Q: The target is tRNA1(Val) (adenine(37)-N6)-methyltransferase from Sulfuricurvum: MLLYQPEDGYCYNSDSILLYGFISRYAPKGKVLDVGAGSGIVGLLVGRDFPEVTLEAVEKQPLYAEFARRNAQINKIGYTLHEGDFLELGNHGSYDWIVSNPPFYHENVSRSENPILHQARYNVHLPIEPFITKISKLLKSSGEAAICYDARQFVQLCSACERAGLRVVEVQFVHSKEDRPSTLVMMYLKKNSKSSLTILPPLITQANGEYTSAVAAIYNKAKAHSIKCPIT

The starting minibinder is: MKTLKEVYEELKKEVKKNLDEEEADLIIEIVEGKVDAVNNGRKMLSDPSGFLDKSSLERMKKIIEEYEEEVIKEFEKLLKLAENR

Structure prediction before any mutation:
């Protein structure tokens, strides 16, 4: 898969590739929404690998929406892109699956009374509760979701899911090394489910300064290659 | 009229001067991401892949220019708030 993305900047991070690997466990099909698509990497990888998917995305930033459209075109992947605010999307009960690698918020800093910070976040603010609630509203009654988020917000995520009728069915914590605390959690959610929680074996990303075989396999299966601007 | 780089550098300076380190770092991360998006959009206009047609490049250029103007206005608002602290 070829992607237009910054040479040294954001286009996909490890979180998006790891989330793709996590989503692949569940073989999504039907109508799938990628929330906060960015350059489109998560949704496009899913659409490439799972041909029974009808792929849609929502992206608020016009520039990233254009990158996502071009990336879909270059890779010849069918792609319906909603340019706008996810919280205002009106297609309630429409999706079989939702996937998202959203921007992370630190709730302690988010409660700051600093007006500069409040203004800087005005158009990028997506708190956990509205995010989870909207996912639940957009999903069909038996719909499924997979998200990644800051592992330190896990308790808040579970609380929001419970209030929204989204069952936390499987979680996997990601650790940079075996003996380091997790900073990323990947969560599989089912609407109106009574399944017991399974905590999967942790995903360790590095050993001896190299990717573990598990992570290397995910990257090899993704085969996402950036189209970089030559500046030399 | 200030360029995006000029207003960004002034904003970063005033935020570091007037706010605690944790709040300043978060604001700088947000505004830096928007500067990076503009710069990367302009790099992609050179079309190193050769896969984009002329109308797609013209559309991208317009979107990038409009976004840059909005980001400059947003940074000017933030700069005024930072200077008044």
């Amino acid at each position: 898969m070829l992607l237009y993305q910054p040479e040294d900047g954001y286009c996909y991070n490890s979180d998006s590739i790891l989330l793709y690997g996590f989503i692949s466990r569940y073989a999504p099909k039907g109508k799938v929404l990628d929330v906060g698509a960015g350059s489109g990497i998560v949704g496009l990888l899913v659409g490439r690998d799972f041909p029974e998917v009808t792929l849609e995305a929502v992206e608020k930033q016009p520039l990233y929406a254009e990158f996502a459209r071009r990336n879909a075109q270059i890779n010849k992947i069918g792609y319906t892109l909603h340019e706008g605010d996810f919280l205002e999307l009106g297609n309630h009960g429409s999706y079989d699956w939702i996937v998202s690698n959203p921007p992370f918020y630190h709730e302690n800093v988010s409660r700051s009374e600093n007006p500069i910070l409040h203004q800087a976040r005005y158009n990028v603010h997506l708190p956990i509760e509205p995010f989870i609630t909207k996912i639940s509203k957009l999903l069909k009654s038996s719909g499924e979701a997979a998200i990644c988020y800051d592992a330190r917000q896990f308790v808040q995520l579970c609380s929001a899911c419970e209030r929204a009728g989204l069952r936390v069915v499987e979680v996997q914590f990601v650790h940079s090394k075996e003996d380091r605390p997790s900073t990323l959690v990947m969560m599989y959610l089912k609407k109106n489910s009574k399944s017991s929680l399974t905590i999967l074996p942790p995903l360790i990303t590095q050993a001896n300064g190299e990717y573990t075989s598990a992570v290397a396999a995910i990257y090899n299966k993704a085969k996402a290659h950036s189209i970089k601007c030559p500046i030399t | 009229m200030k360029t995006l780089k000029e207003v960004y550098e002034e904003l970063k300076k005033e935020v570091k001067k007037n706010l605690d380190e944790e709040e300043a770092d978060l604001i700088i991360e947000i505004v830096e991401g928007k500067v990076d998006a503009v710069n990367n959009g302009r790099k992609m206009l050179s079309d190193p892949s050769g896969f984009l047609d002329k109308s797609s490049l013209e559309r991208m250029k317009k979107i990038i220019e409009e976004y840059e103007e909005e980001v400059i206005k947003e940074f000017e608002k933030l700069l005024k708030l930072a200077e008044n602290r």

All structures and binding effects here are predicted, not measured.

The first trial is D47F. Binder Asp47, in helix 2, hydrogen-bonds to target Tyr4. What happens?

A: Computed binding goes down, so the start remains the parent sequence. The variant cannot be placed reliably on the target. Phenylalanine's side chain cannot form that hydrogen bond, which may explain the drop.

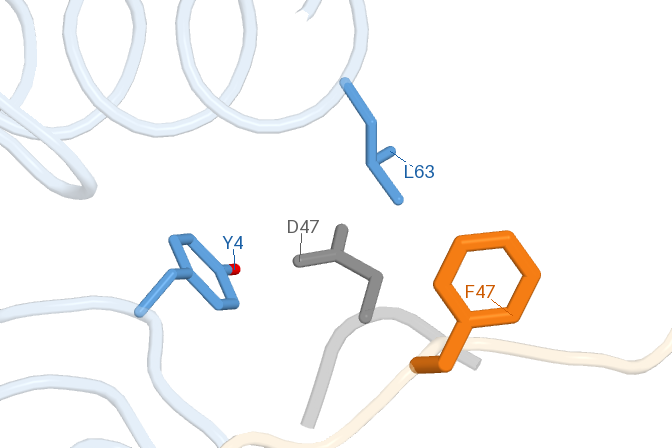
D47F overlaid on the parent's pose, with the old side chain gray, the new one orange, and target Tyr4 and Leu63 blue. Here and below, any dashes link polar atoms that lie close in one sampled model; the text goes by what most predictions agree on, which may be fewer bonds.

Q: What about E23D/P48L, also in helix 2? Binder Glu23 hydrogen-bonds to target Ser112 and Asn114, while Pro48 rests against target Cys229 and Pro230.

A: Computed binding goes up, and both swaps enter the parent sequence. Asp23 keeps only the bond to Asn114, and Leu48 meets target Arg70. Some contacts disappear, including binder Ser49's bond to target Tyr4. Replacing proline may steady the helix, but neither swap can be credited alone.

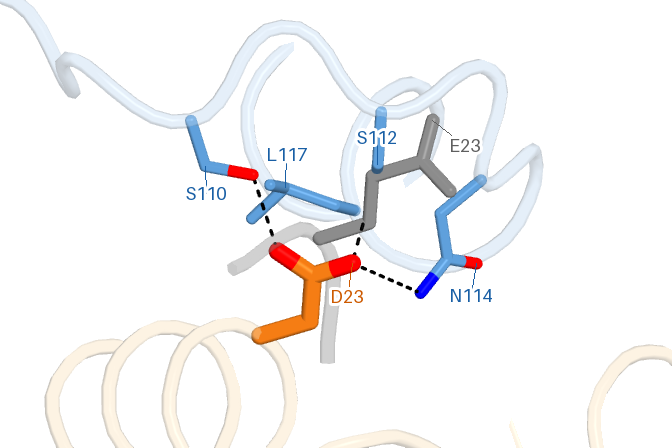
E23D beside target Ser110, Ser112, Asn114 and Leu117.

Q: In helix 3, Met60 lies against target Glu66 and Arg70. How does M60F fare?

A: It sends computed binding up sharply and is carried forward. Phe60 touches only Glu66, so the contacts don't explain the gain. Perhaps a rigid ring fits this target helix better than flexible methionine.

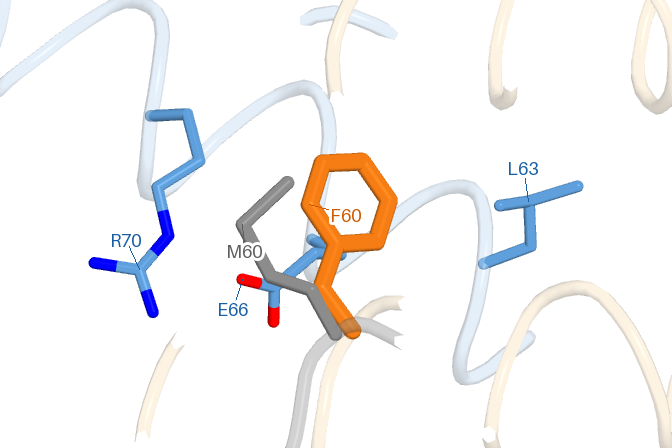
M60F with target Leu63, Glu66 and Arg70.

Q: In the same binder helix, Arg59 sits near target Arg70, also positive, and Ile63 touches target Pro62 and Leu63. What does R59K/I63F do?

A: Computed binding goes down steeply, and the parent sequence stays. No dependable arrangement of the complex emerges. The ring may be too bulky, or lysine may be a poor substitute for arginine despite keeping the charge.

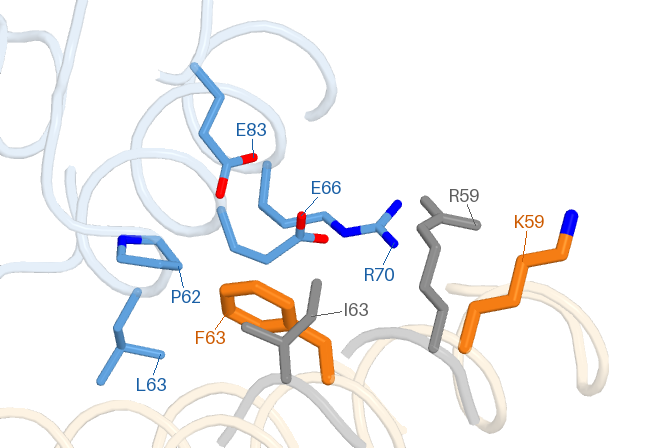
R59K/I63F near target Pro62, Leu63, Glu66 and Arg70.

Q: And L78V, where helix 3 meets target Gln119 and Ala120?

A: Computed binding holds about level, and Leu78 stays. Valine reaches the same residues, suggesting that a smaller hydrophobic side chain suffices.

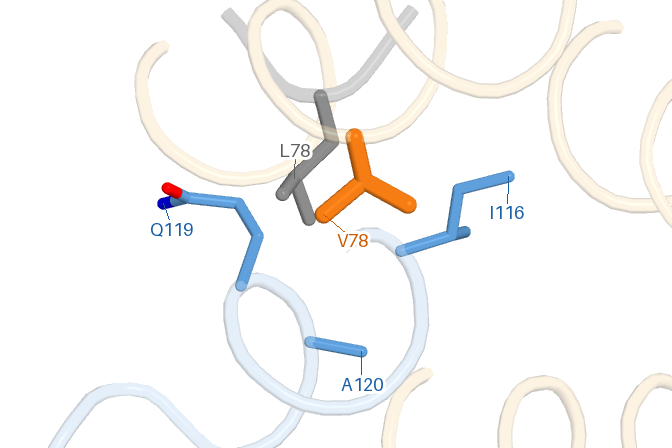
L78V facing target Ile116, Gln119 and Ala120.

Q: Binder Leu81, a turn further along, touches target Gln119. Does L81M matter?

A: There is little change in computed binding, and the swap is left out. Met81 extends to target Pro115 and Ile116 as well, but its flexibility may offset the extra contact.

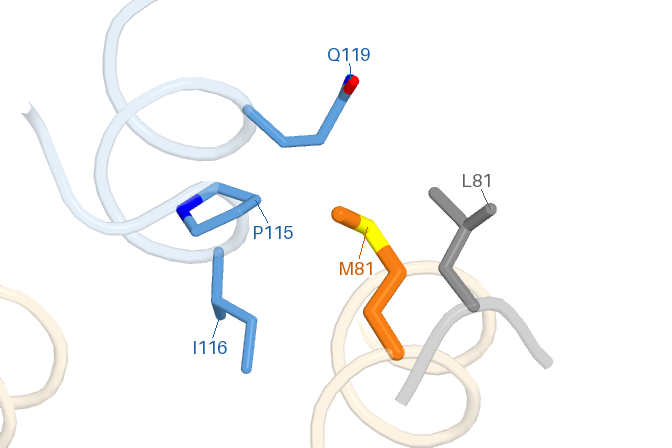
L81M alongside target Pro115, Ile116 and Gln119.

Q: R59Y/L81F replaces the arginine near target Arg70 and the leucine on target Gln119. What follows?

A: Computed binding goes far down, and neither swap is kept. The binder's placement is too uncertain to read contacts. Both pairs that replace Arg59 fare badly, hinting that it matters, though the accompanying swaps could be responsible.

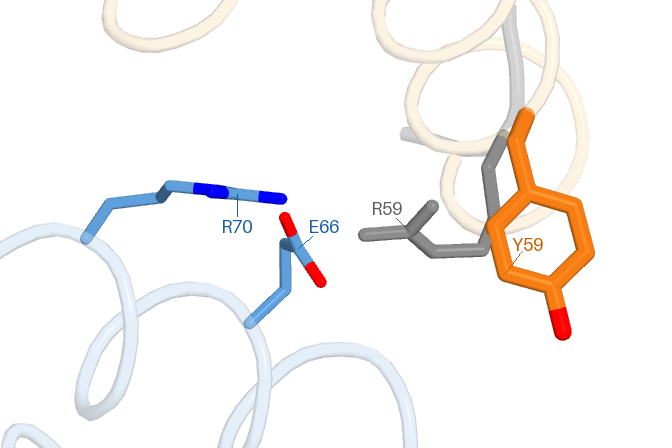
R59Y overlaid on the parent's pose, near target Glu66 and Arg70.

Q: In helix 2, Asn40 touches target Phe67 and hydrogen-bonds to the backbone of target Cys229. What comes of N40M?

A: Computed binding goes up, making this the parent sequence. Met40 nestles among target Tyr4, Pro6, Phe67, Ile227 and Cys229. Binder Ala37 gains contact with target Tyr64, while binder Asn39 leaves Cys229. This largely nonpolar pocket probably suits methionine better than a polar amide, even without the hydrogen bond.

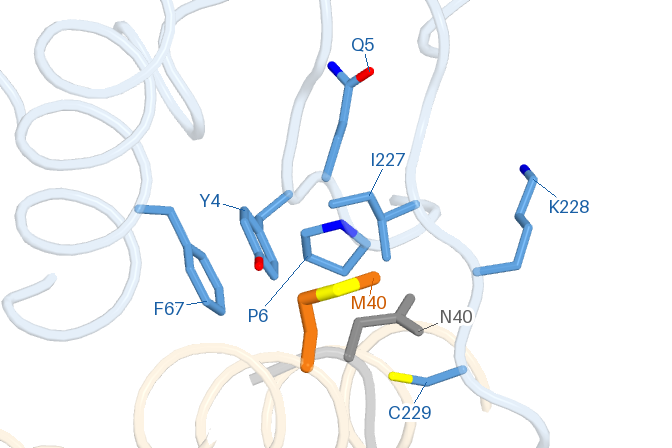
N40M among target Tyr4, Pro6, Phe67, Ile227 and Cys229.

Q: Glu32, in helix 2, leans on target Ile231. How about E32A?

A: Computed binding barely moves, so Glu32 remains. Ala32 has no lasting target contact, while binder Ile30 picks up target Arg121. The glutamate's contact seems dispensable.

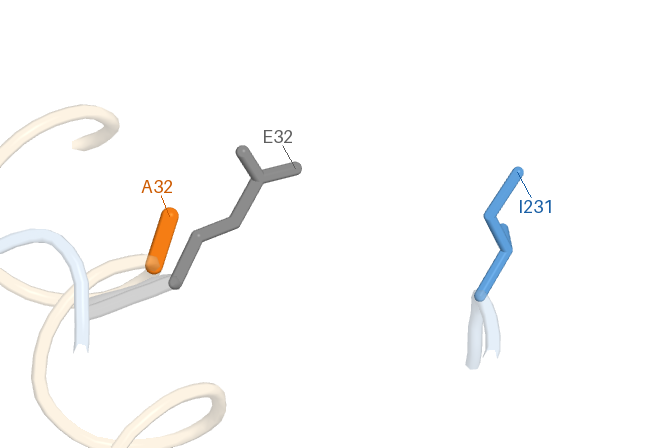
E32A next to target Ile231.

Q: Glu74, in helix 3, hydrogen-bonds to target Asn123. What does E74Q change?

A: It leaves computed binding about the same and is not adopted. Gln74 only grazes Asn123, so the charge and the bond probably contribute little.

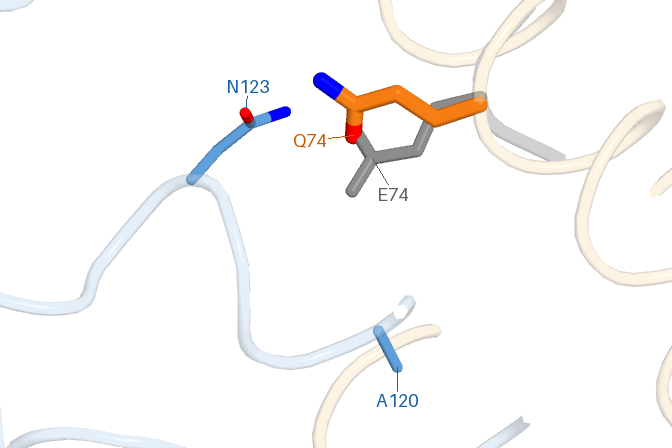
E74Q with target Ala120 and Asn123.

Q: In helix 2, Glu29 touches target Gly9 and Tyr12, hydrogen-bonding to the latter, and Lys34 brushes target Ala120. What of E29L/K34H?

A: Computed binding is essentially unchanged, and the parent sequence stands. Leu29 keeps the packing without the bond, and His34 rests on and hydrogen-bonds to target Tyr10. Target Gln119 gains a bond to binder Glu74 but loses contact with binder Lys77. Gains and losses may cancel.

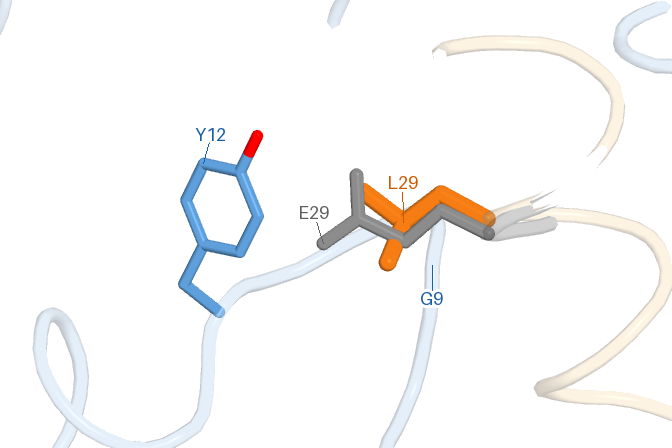
E29L beside target Gly9 and Tyr12.

Q: Binder Asp47 both packs against and hydrogen-bonds to target Tyr4, while Glu70 in helix 3 just reaches target Gln61. How does the D47L/E70L trial turn out?

A: Computed binding goes down a long way, and the pair is dropped. Leu47 touches Tyr4 without the bond, and Leu70 has no stable partner. Binder Glu29 and Ile30 also lose target Tyr12 and Tyr10, respectively. Given D47F, losing aspartate is the likelier cause, though this trial doesn't isolate it.

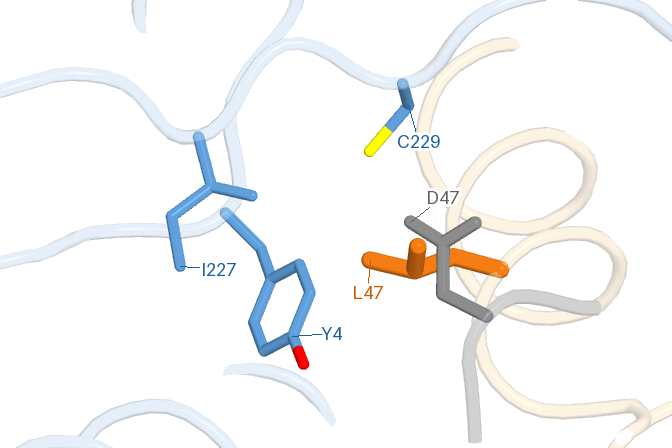
D47L near target Tyr4, Ile227 and Cys229.

Q: Ile30, in helix 2, contacts target Tyr10 and Ala120. What happens with I30V?

A: Computed binding stays roughly level, and Ile30 is retained. Valine keeps Ala120 but loses Tyr10, suggesting that this contact alone matters little.

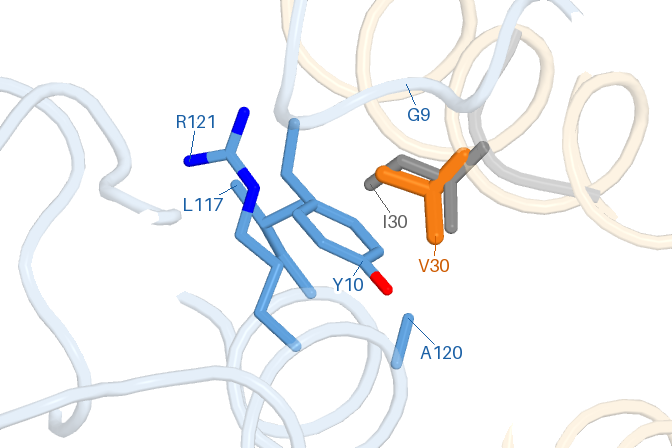
I30V amid target Gly9, Tyr10, Leu117, Ala120 and Arg121.

Q: And D47I alone, replacing the aspartate bonded to target Tyr4?

A: This takes computed binding down sharply, so Asp47 stays. Ile47 still touches Tyr4, but the bond is gone and the binder shifts. Its Leu48 and Phe60 gain target Tyr4 and Phe67, while its Glu29 and Ile30 lose target Tyr12 and Tyr10. All the replacements tried here are nonpolar, so aspartate's hydrogen bond may help hold the binder in register.

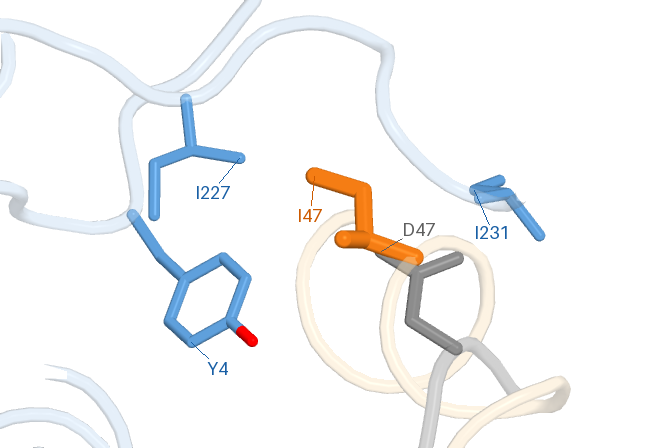
D47I with target Tyr4, Ile227 and Ile231.

Q: Leu19, in a binder loop, touches target Asn114 and Ile116. Asp36, in helix 2, touches target Pro6 and hydrogen-bonds to the backbone of target Glu7. What does L19V/D36L give?

A: Much the same computed binding, so neither swap is carried forward. Val19 only skims its old partners, while Leu36 contacts target Pro6, Glu7 and Ile231. Binder Asn39 gains bonds to the target backbone at Pro230 and Ile231, and binder Glu29 loses target Tyr12. These changes may balance.

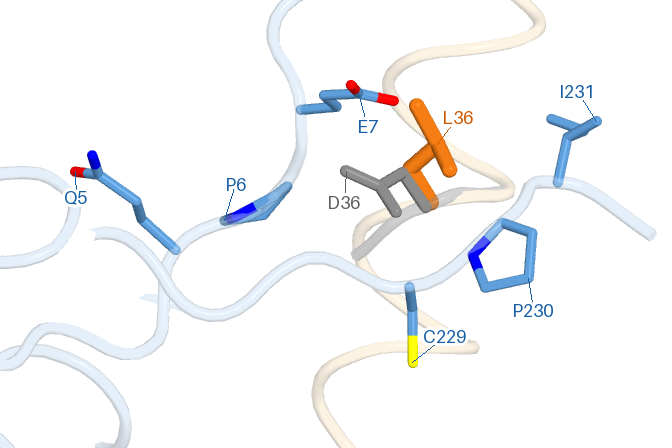
D36L among target Pro6, Glu7, Pro230 and Ile231.

Q: What about E29Q, at the glutamate that touches target Gly9 and bonds to target Tyr12?

A: Computed binding is about steady, and Glu29 stays. Gln29 keeps only Gly9, and binder Met44 gains target Glu66. As with Leu29, the Tyr12 bond appears optional.

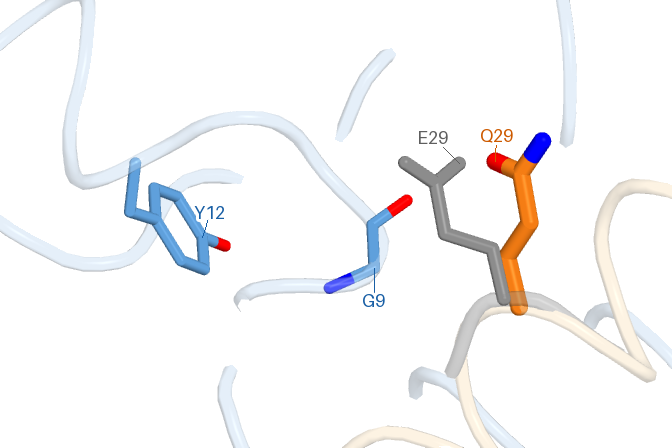
E29Q facing target Gly9 and Tyr12.

Q: Which design ranks best overall?

A: The one carrying E23D/N40M/P48L/M60F, with computed binding far above the start and a confidently predicted interface: MKTLKEVYEELKKEVKKNLDEEDADLIIEIVEGKVDAVNMGRKMLSDLSGFLDKSSLERFKKIIEEYEEEVIKEFEKLLKLAENR

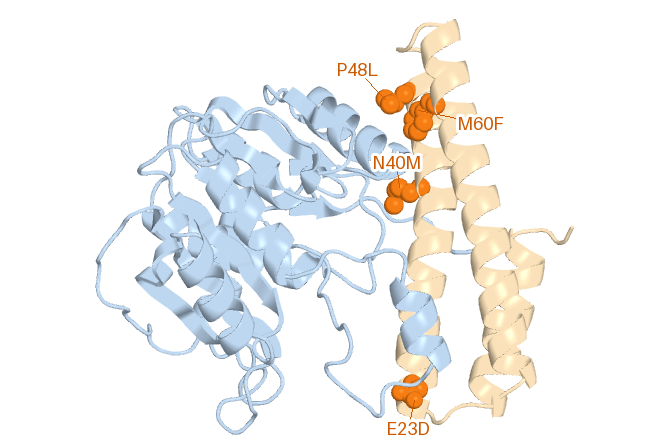
The final complex, with the target pale blue, the binder pale orange and the E23D/N40M/P48L/M60F side chains as orange spheres.

Q: What does this target want from a binder?

A: The predictions favor an interface built on binder helices 2 and 3. The clearest preferences are phenylalanine at 60 against target Glu66, methionine at 40 in the nonpolar pocket around target Tyr4 and Phe67, and aspartate at 47 hydrogen-bonding to Tyr4. Binder Asp23 and Leu48 are favored as a pair.

Hydrophobic binder residues 26, 27, 30, 78 and 81 cover the target helix from Ile116 to Ala120, and conservative swaps at 30, 78 and 81 leave computed binding level. The binder's glutamates at 29, 32 and 74 also appear replaceable.

The predictions disfavor hydrophobic replacements for Asp47. They also disfavor changing Arg59, which forms a salt bridge with target Glu66 in the final model, together with placing phenylalanine at binder position 63 or 81.